Designing a nanobody against a Romboutsia helix-turn-helix protein

This site on a helix-turn-helix protein from Romboutsia mixes positively charged side chains with oily ones. A binder has to shield hydrophobic surface from water without leaving buried polar groups unpaired. Every structure and outcome here is computed, not measured.

Target: MGLRILKSKRALFGLTQVKVANMMGMNTKTYNLKENGRVDFSLEEVVKISKVLNLNIKEVNEIFLNLDIEN

Starting nanobody: EVQLVESGGGLVQAGDSLRLSCTASGRTSDIVSTAWFRQAPGKEREFVSVINFEEDFIDYADSVRGRFSISADSAKNTVYLQMNSLKPEDTAVYYCAVALRDREYVPGDLEGLLHWGQGTQVTVSS

Predicted complex (target, then binder):
């Protein structure tokens, strides 16, 4: 569900999966599977992609965690 | 090398529709995506909609989903934002932005990948 938001952010900036995968230090096929929800992102990978795509904590929550943060 | 001109803004009443246009000139063949953002007074600029031509991908912010639609006329180098059922909270300056193919991404310089228009004012009175 939240991975649509990840794709949207990447697509907005015109970044290909190849480019993002390279910045993540992973092969493109692996990145594709993770972005499409076939394979989970690890916590380390969530931190890394957040730096690559300049994601704030609200975006990280919406994409990966889906925690109920009312405060 | 790419110039963007937004048009179609104006003053309307709640419930009305407007169609914004973003026309590109210059090296338009390099455009990979076109997006709409908006900024209300005193608020941060927020994402509204995107069309990515290479992935055939369209998306919308949840606040406008179902009311706004994005489309393109490649022959005119123009992307449209059709805004229906407008509300006073839609009042903002609307900007289009494009991402260009083959721009070198330097980590920490994500916004340097976007080329922005000057914006067009949309005001929705209650």
């Amino acid at each position: 569900m939240g991975l649509r938001i990840l794709k949207s952010k990447r697509a907005l900036f015109g970044l290909t999966q190849v480019k993002v995968a390279n910045m993540m230090g992973m092969n493109t096929k692996t990145y594709n599977l993770k972005e499409n929800g076939r394979v989970d992102f690890s916590l380390e990978e969530v931190v890394k992609i957040s730096k690559v795509l300049n994601l704030n904590i609200k975006e990280v929550n919406e994409i990966f965690l889906n925690l109920d943060i009312e405060n | 090398e790419v110039q963007l001109v937004e048009s179609g803004g104006g003053l309307v009443q709640a419930g009305d529709s407007l169609r914004l246009s973003c026309t590109a000139s210059g090296r338009t063949s390099d455009i990979v995506s076109t997006a709409w953002f908006r900024q209300a007074p005193g608020k941060e600029r927020e994402f509204v909609s995107v069309i990515n031509f290479e992935e055939d991908f369209i998306d919308y912010a949840d606040s406008v989903r179902g009311r706004f639609s994005i489309s393109a006329d490649s022959a005119k180098n123009t992307v449209y934002l059709q805004m229906n059922s407008l509300k006073p909270e839609d009042t903002a300056v609307y900007y289009c932005a494009v991402a260009l193919r083959d721009r070198e991404y330097v980590p920490g310089d994500l916004e340097g990948l976007l080329h922005w228009g000057q914006g067009t004012q949309v005001t929705v009175s209650s």

Numbering runs sequentially along each chain, without an antibody scheme. Every substitution is in the binder and is judged against the current lead, initially the starting nanobody.

1. Q: Asp59 in CDR2 forms a salt bridge with target Arg4 and a hydrogen bond with target Ser8, packing against both. What does Asp59→Ser do? A: It is predicted to be deleterious. Only the hydrogen bond survives, suggesting that the charge pairing and packing matter.

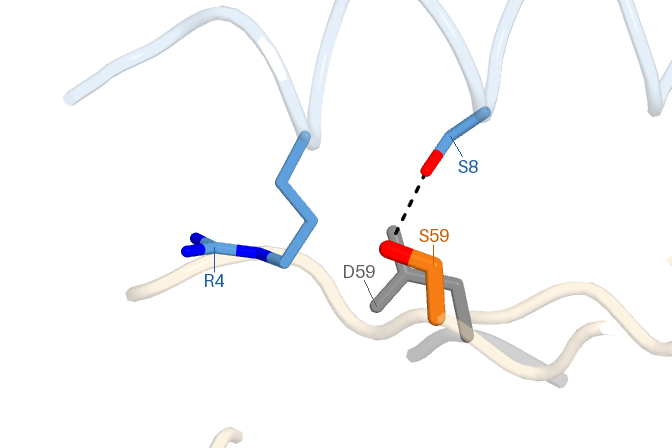
Asp59→Ser beside target Arg4 and Ser8, with the old side chain gray, the new one orange and target residues blue. Throughout, dashed lines are the polar contacts of just the one model drawn; the description keeps to bonds found in a majority of the models.

2. Q: Ser33 in CDR1 hydrogen-bonds to the backbone of target Leu12. How does Ser33→Arg fare? A: The modelled interface deteriorates sharply, and no reliable binding arrangement emerges. Arginine is probably too long for a position so near the target's backbone.

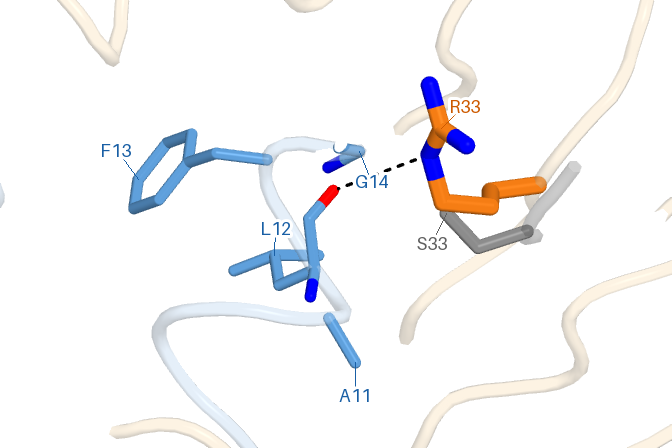
Ser33→Arg with target Ala11, Leu12, Phe13 and Gly14.

3. Q: Glu104 in CDR3 only grazes target Lys19. What follows from Glu104→Met? A: The change is predicted to be neutral and is not kept. Methionine makes no lasting contact, so this position appears to contribute little.

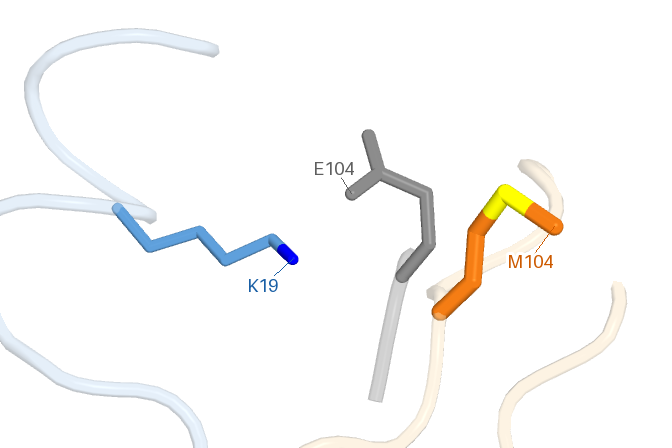
Glu104→Met near target Lys19.

4. Q: Phe57 in CDR2 rests against target Lys7, Ser8 and Ala11, and Ala99 in CDR3 against target Phe13. What about Phe57→Tyr with Ala99→Met? A: The predicted effect is negative. Both keep their contacts, tyrosine adds a hydrogen bond to target Ser8, and binder Ser33 gains packing on target Leu12. However, binder Leu113 loses target Leu15. Methionine may crowd it, though the two effects cannot be separated.

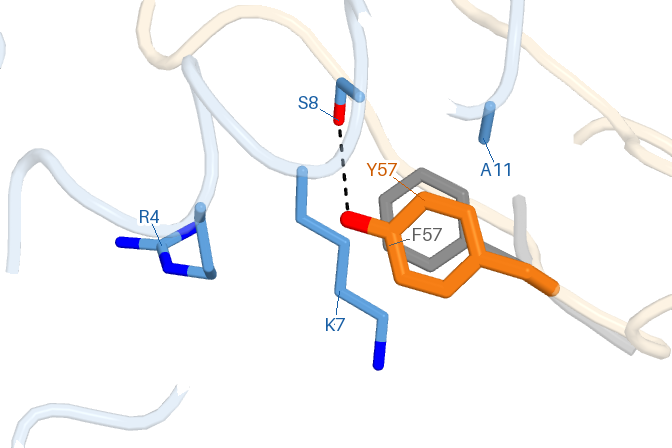
Phe57→Tyr with target Arg4, Lys7, Ser8 and Ala11.

5. Q: Tyr105 in CDR3 touches target Met23 and Val52 and hydrogen-bonds to the latter's backbone. What if Tyr105→Phe accompanies Phe57→Tyr? A: The modelled interface deteriorates. Tyr57 again bonds to target Ser8, but Phe105 retains only target Met23. Losing the hydroxyl's anchor may outweigh new packing elsewhere, although neither substitution is isolated.

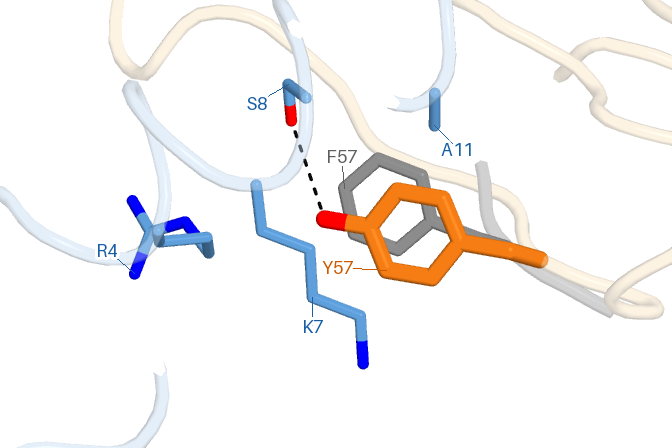
Phe57→Tyr beside target Arg4, Lys7, Ser8 and Ala11.

6. Q: Phe57 still lies against target Lys7, Ser8 and Ala11. What does Phe57→Trp do? A: It is predicted to be beneficial and enters the current lead. Tryptophan packs against target Arg4 and Lys7 and hydrogen-bonds to Ser8, while binder Phe47 and Leu114 gain contact with target Leu12. Its broad ring plausibly suits the long basic side chains.

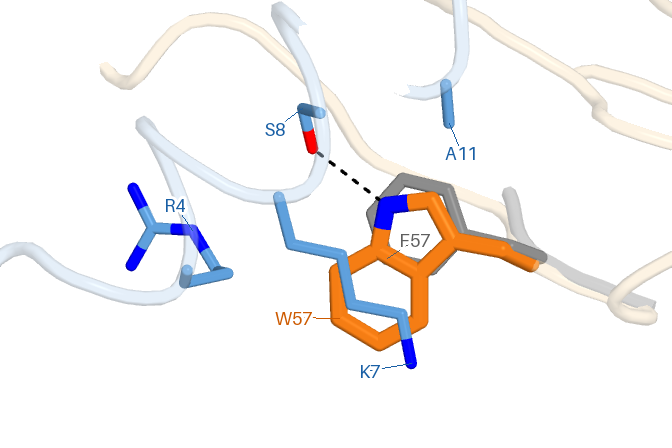
Phe57→Trp with target Arg4, Lys7, Ser8 and Ala11.

7. Q: Ser33 and CDR2's Asn52 touch target Leu12 and Ala11, respectively, and hydrogen-bond to their backbones. How do Ser33→Glu and Asn52→Glu fare together? A: The predicted effect is strongly negative, with no dependable placement of the binder. Glutamate is longer and cannot donate a hydrogen bond to a backbone carbonyl, so either substitution could be responsible.

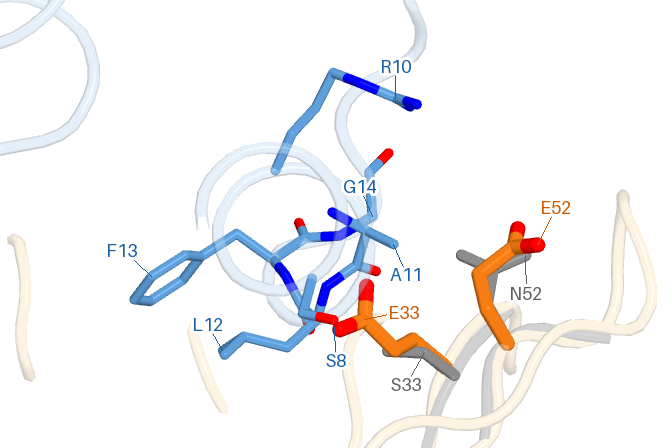
Ser33→Glu and Asn52→Glu, overlaid on the earlier design's pose, with target Ser8 and Arg10 through Gly14.

8. Q: Leu113 in CDR3 contacts target Phe13 and Leu15. What comes of Leu113→Ile? A: It is predicted to be deleterious. Isoleucine reaches only Phe13, and despite gains elsewhere, binder Phe47 and Leu114 lose target Leu12. Branching nearer the backbone seems to fit less well, even at equal size.

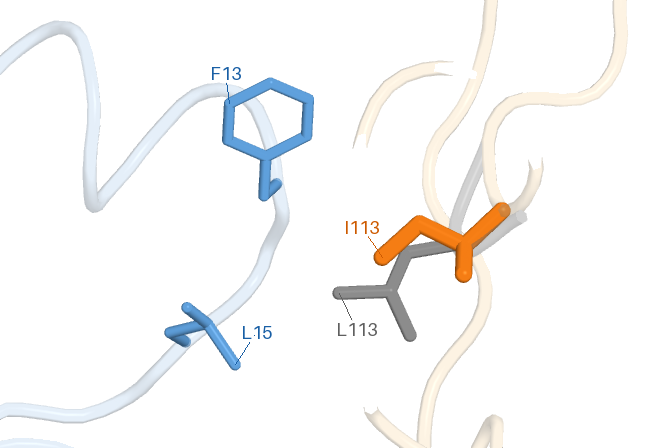
Leu113→Ile with target Phe13 and Leu15.

9. Q: Val50 in CDR2 touches target Leu12. What happens with Val50→Met? A: The modelled interface improves, and Met50 joins Trp57 in the current lead. Methionine spans target Ser8, Ala11 and Leu12, probably filling space that valine leaves empty. Binder Tyr105 also regains packing against target Val52.

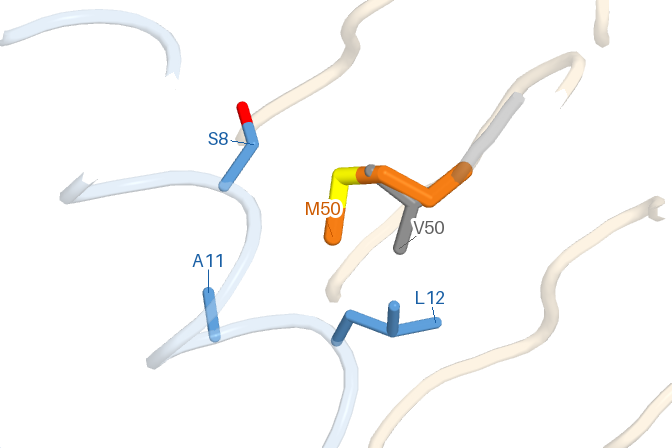
Val50→Met with target Ser8, Ala11 and Leu12.

10. Q: Glu55 in CDR2 forms a salt bridge with target Arg10, and Leu110 in CDR3 contacts target Phe13, Leu53 and Asn54. What about Glu55→Pro with Leu110→Phe? A: The pair is predicted to be highly deleterious, leaving the binder's placement uncertain. Proline removes a charge and constrains the loop, while phenylalanine may overfill leucine's space. Either could explain the result.

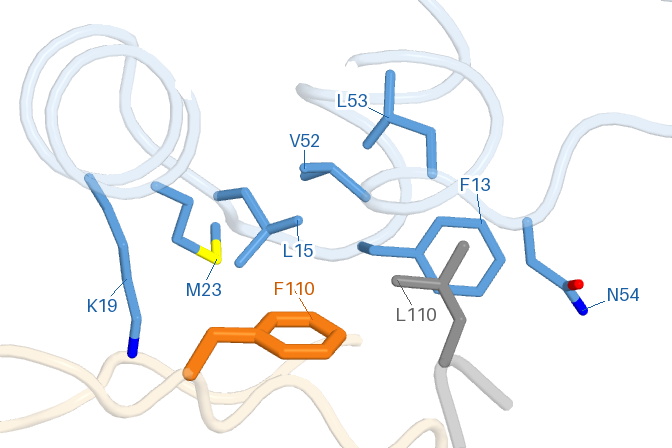
Leu110→Phe, overlaid on the earlier design's pose, with target residues including Phe13, Leu53 and Asn54.

11. Q: Trp57 lies along target Arg4 and Lys7 and bonds to Ser8, while Ala99 touches target Phe13. How do Trp57→Tyr and Ala99→Met fare? A: The predicted effect is negative. Tyrosine keeps the hydrogen bond but leaves target Arg4. Methionine still touches target Phe13, while binder Leu113 loses both Phe13 and Leu15. The smaller ring, crowding at position 99, or both may be responsible.

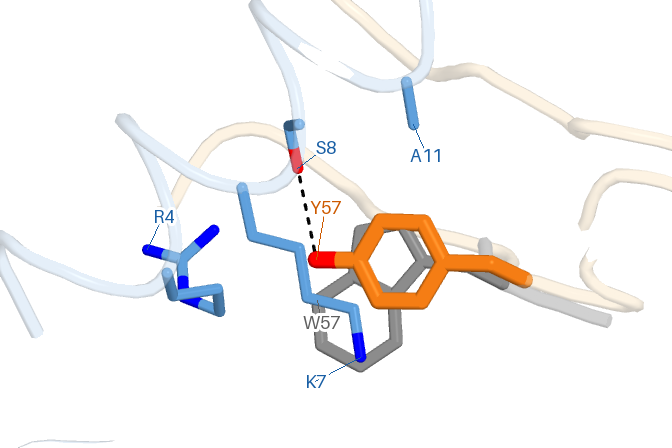
Trp57→Tyr with target Arg4, Lys7, Ser8 and Ala11.

12. Q: Met50 covers target Ser8, Ala11 and Leu12. What does Met50→Ser do? A: The modelled interface deteriorates. Serine only brushes target Leu12, and target Arg4 loses packing from binder Asp59 and a salt bridge from binder Asp62. As with valine, a short side chain apparently leaves the space underfilled.

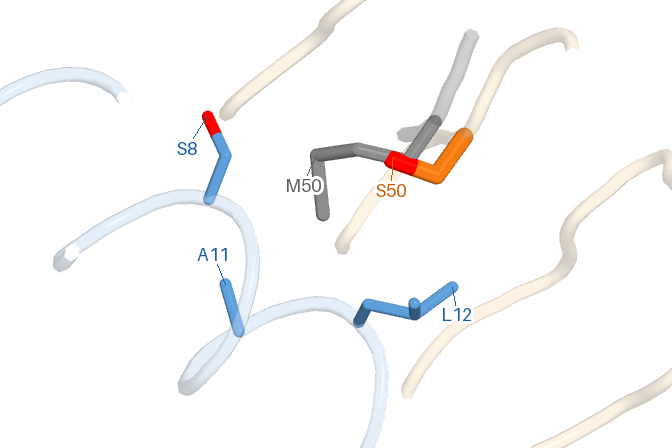
Met50→Ser with target Ser8, Ala11 and Leu12.

13. Q: Leu110 sits against target Phe13, Leu53 and Asn54, while neighboring Glu111 scarcely reaches target Phe13. What follows from Leu110→Asp with Glu111→Asp? A: The predicted effect is strongly negative. The binder shifts, neither aspartate holds a contact, and binder Leu113 loses target Leu15. Replacing leucine with a charge in an oily patch is the likelier cause, though it is not tested alone.

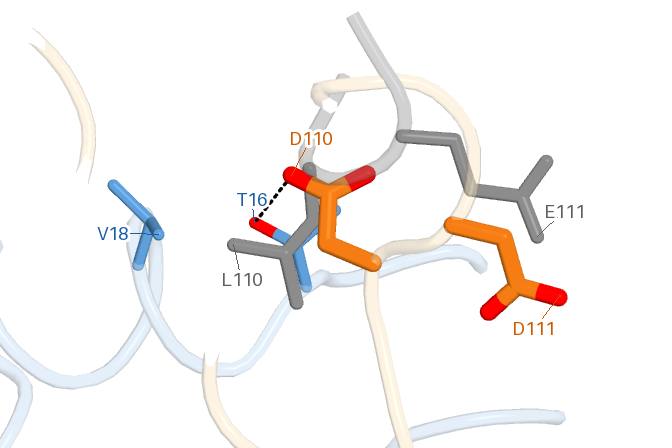
Leu110→Asp and Glu111→Asp, with the old binder overlaid on the new pose, near target Thr16 and Val18.

14. Q: Met50 contacts target Ser8, Ala11 and Leu12, and Trp57 contacts target Arg4, Lys7 and Ser8. What about Met50→Val with Trp57→Tyr? A: The modelled interface deteriorates greatly. Valine touches only target Leu12. Tyrosine packs against target Lys7, Ser8 and Ala11 and hydrogen-bonds to Ser8 and the Arg4 backbone. The extra bond apparently cannot make up for giving up both earlier gains.

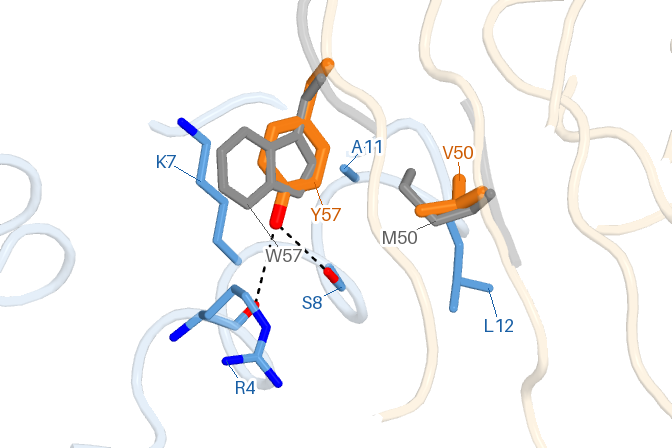
Trp57→Tyr and Met50→Val with target Arg4, Lys7, Ser8, Ala11 and Leu12.

15. Q: Ala99 rests against target Phe13. How does Ala99→Arg fare? A: It is predicted to be highly deleterious. Arginine keeps that contact and adds a hydrogen bond to the Phe13 backbone, but binder Leu113 loses target Leu15, as in both Met99 variants. Long side chains here probably disturb neighboring packing, and burying a charge may add to the cost.

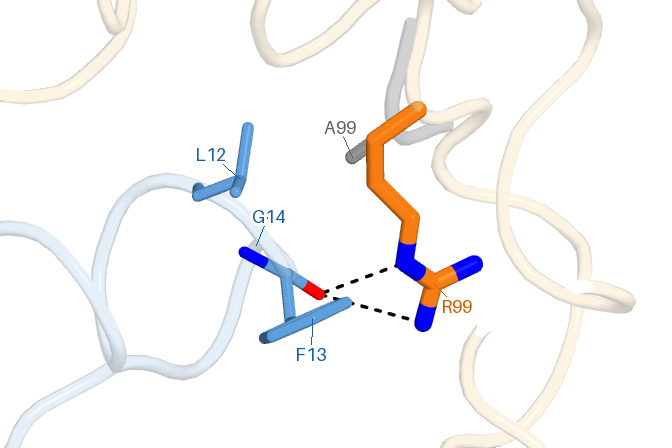
Ala99→Arg with target Leu12, Phe13 and Gly14.

16. Q: Neither Asp56 in CDR2 nor Pro107 in CDR3 touches the target consistently. What do Asp56→Arg and Pro107→Leu do? A: The predicted effect is positive, and both enter the current lead. Leucine packs against target Val52, while arginine makes no stable contact. Added hydrophobic coverage is a plausible reason, but neither substitution can be credited alone.

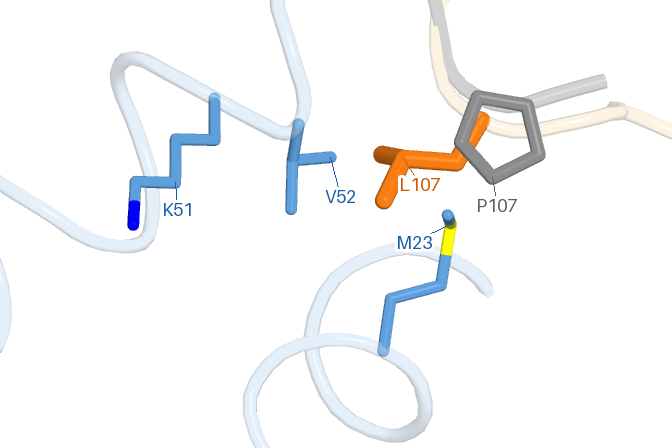
Pro107→Leu with target Met23, Lys51 and Val52.

The best design carries Val50→Met, Asp56→Arg, Phe57→Trp and Pro107→Leu. It is predicted to be far better than the starting nanobody, and its interface is modelled with confidence.

Final nanobody: EVQLVESGGGLVQAGDSLRLSCTASGRTSDIVSTAWFRQAPGKEREFVSMINFEERWIDYADSVRGRFSISADSAKNTVYLQMNSLKPEDTAVYYCAVALRDREYVLGDLEGLLHWGQGTQVTVSS

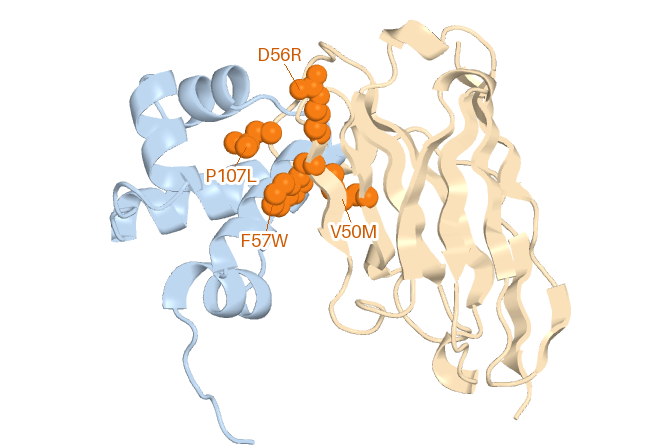
The whole final complex, with the target pale blue, the binder pale orange and side chains that differ from the start as orange spheres.

The predictions favor close hydrophobic packing around target Leu12 and Phe13. On the binder, that means methionine at 50, leucines at 110, 113 and 114, and a small alanine at 99. Binder Tyr105 and Leu107 extend the coverage to target Val52.

On the target's basic stretch, the predictions favor binder Trp57 across Arg4 and Lys7, with acidic partners for the arginines: binder Asp59 and Asp62 for Arg4, and Glu55 for Arg10. Compact polar residues at binder positions 33 and 52 hold the target's backbone.

The models argue against long charged side chains at binder position 33, bulk at 99, short side chains at 50, isoleucine at 113 and removing the acid at 59. Evidence against changing 52, 55, 105 or 110 comes only from paired substitutions. An added hydrogen bond does not by itself signal a better design, especially when nearby packing is lost.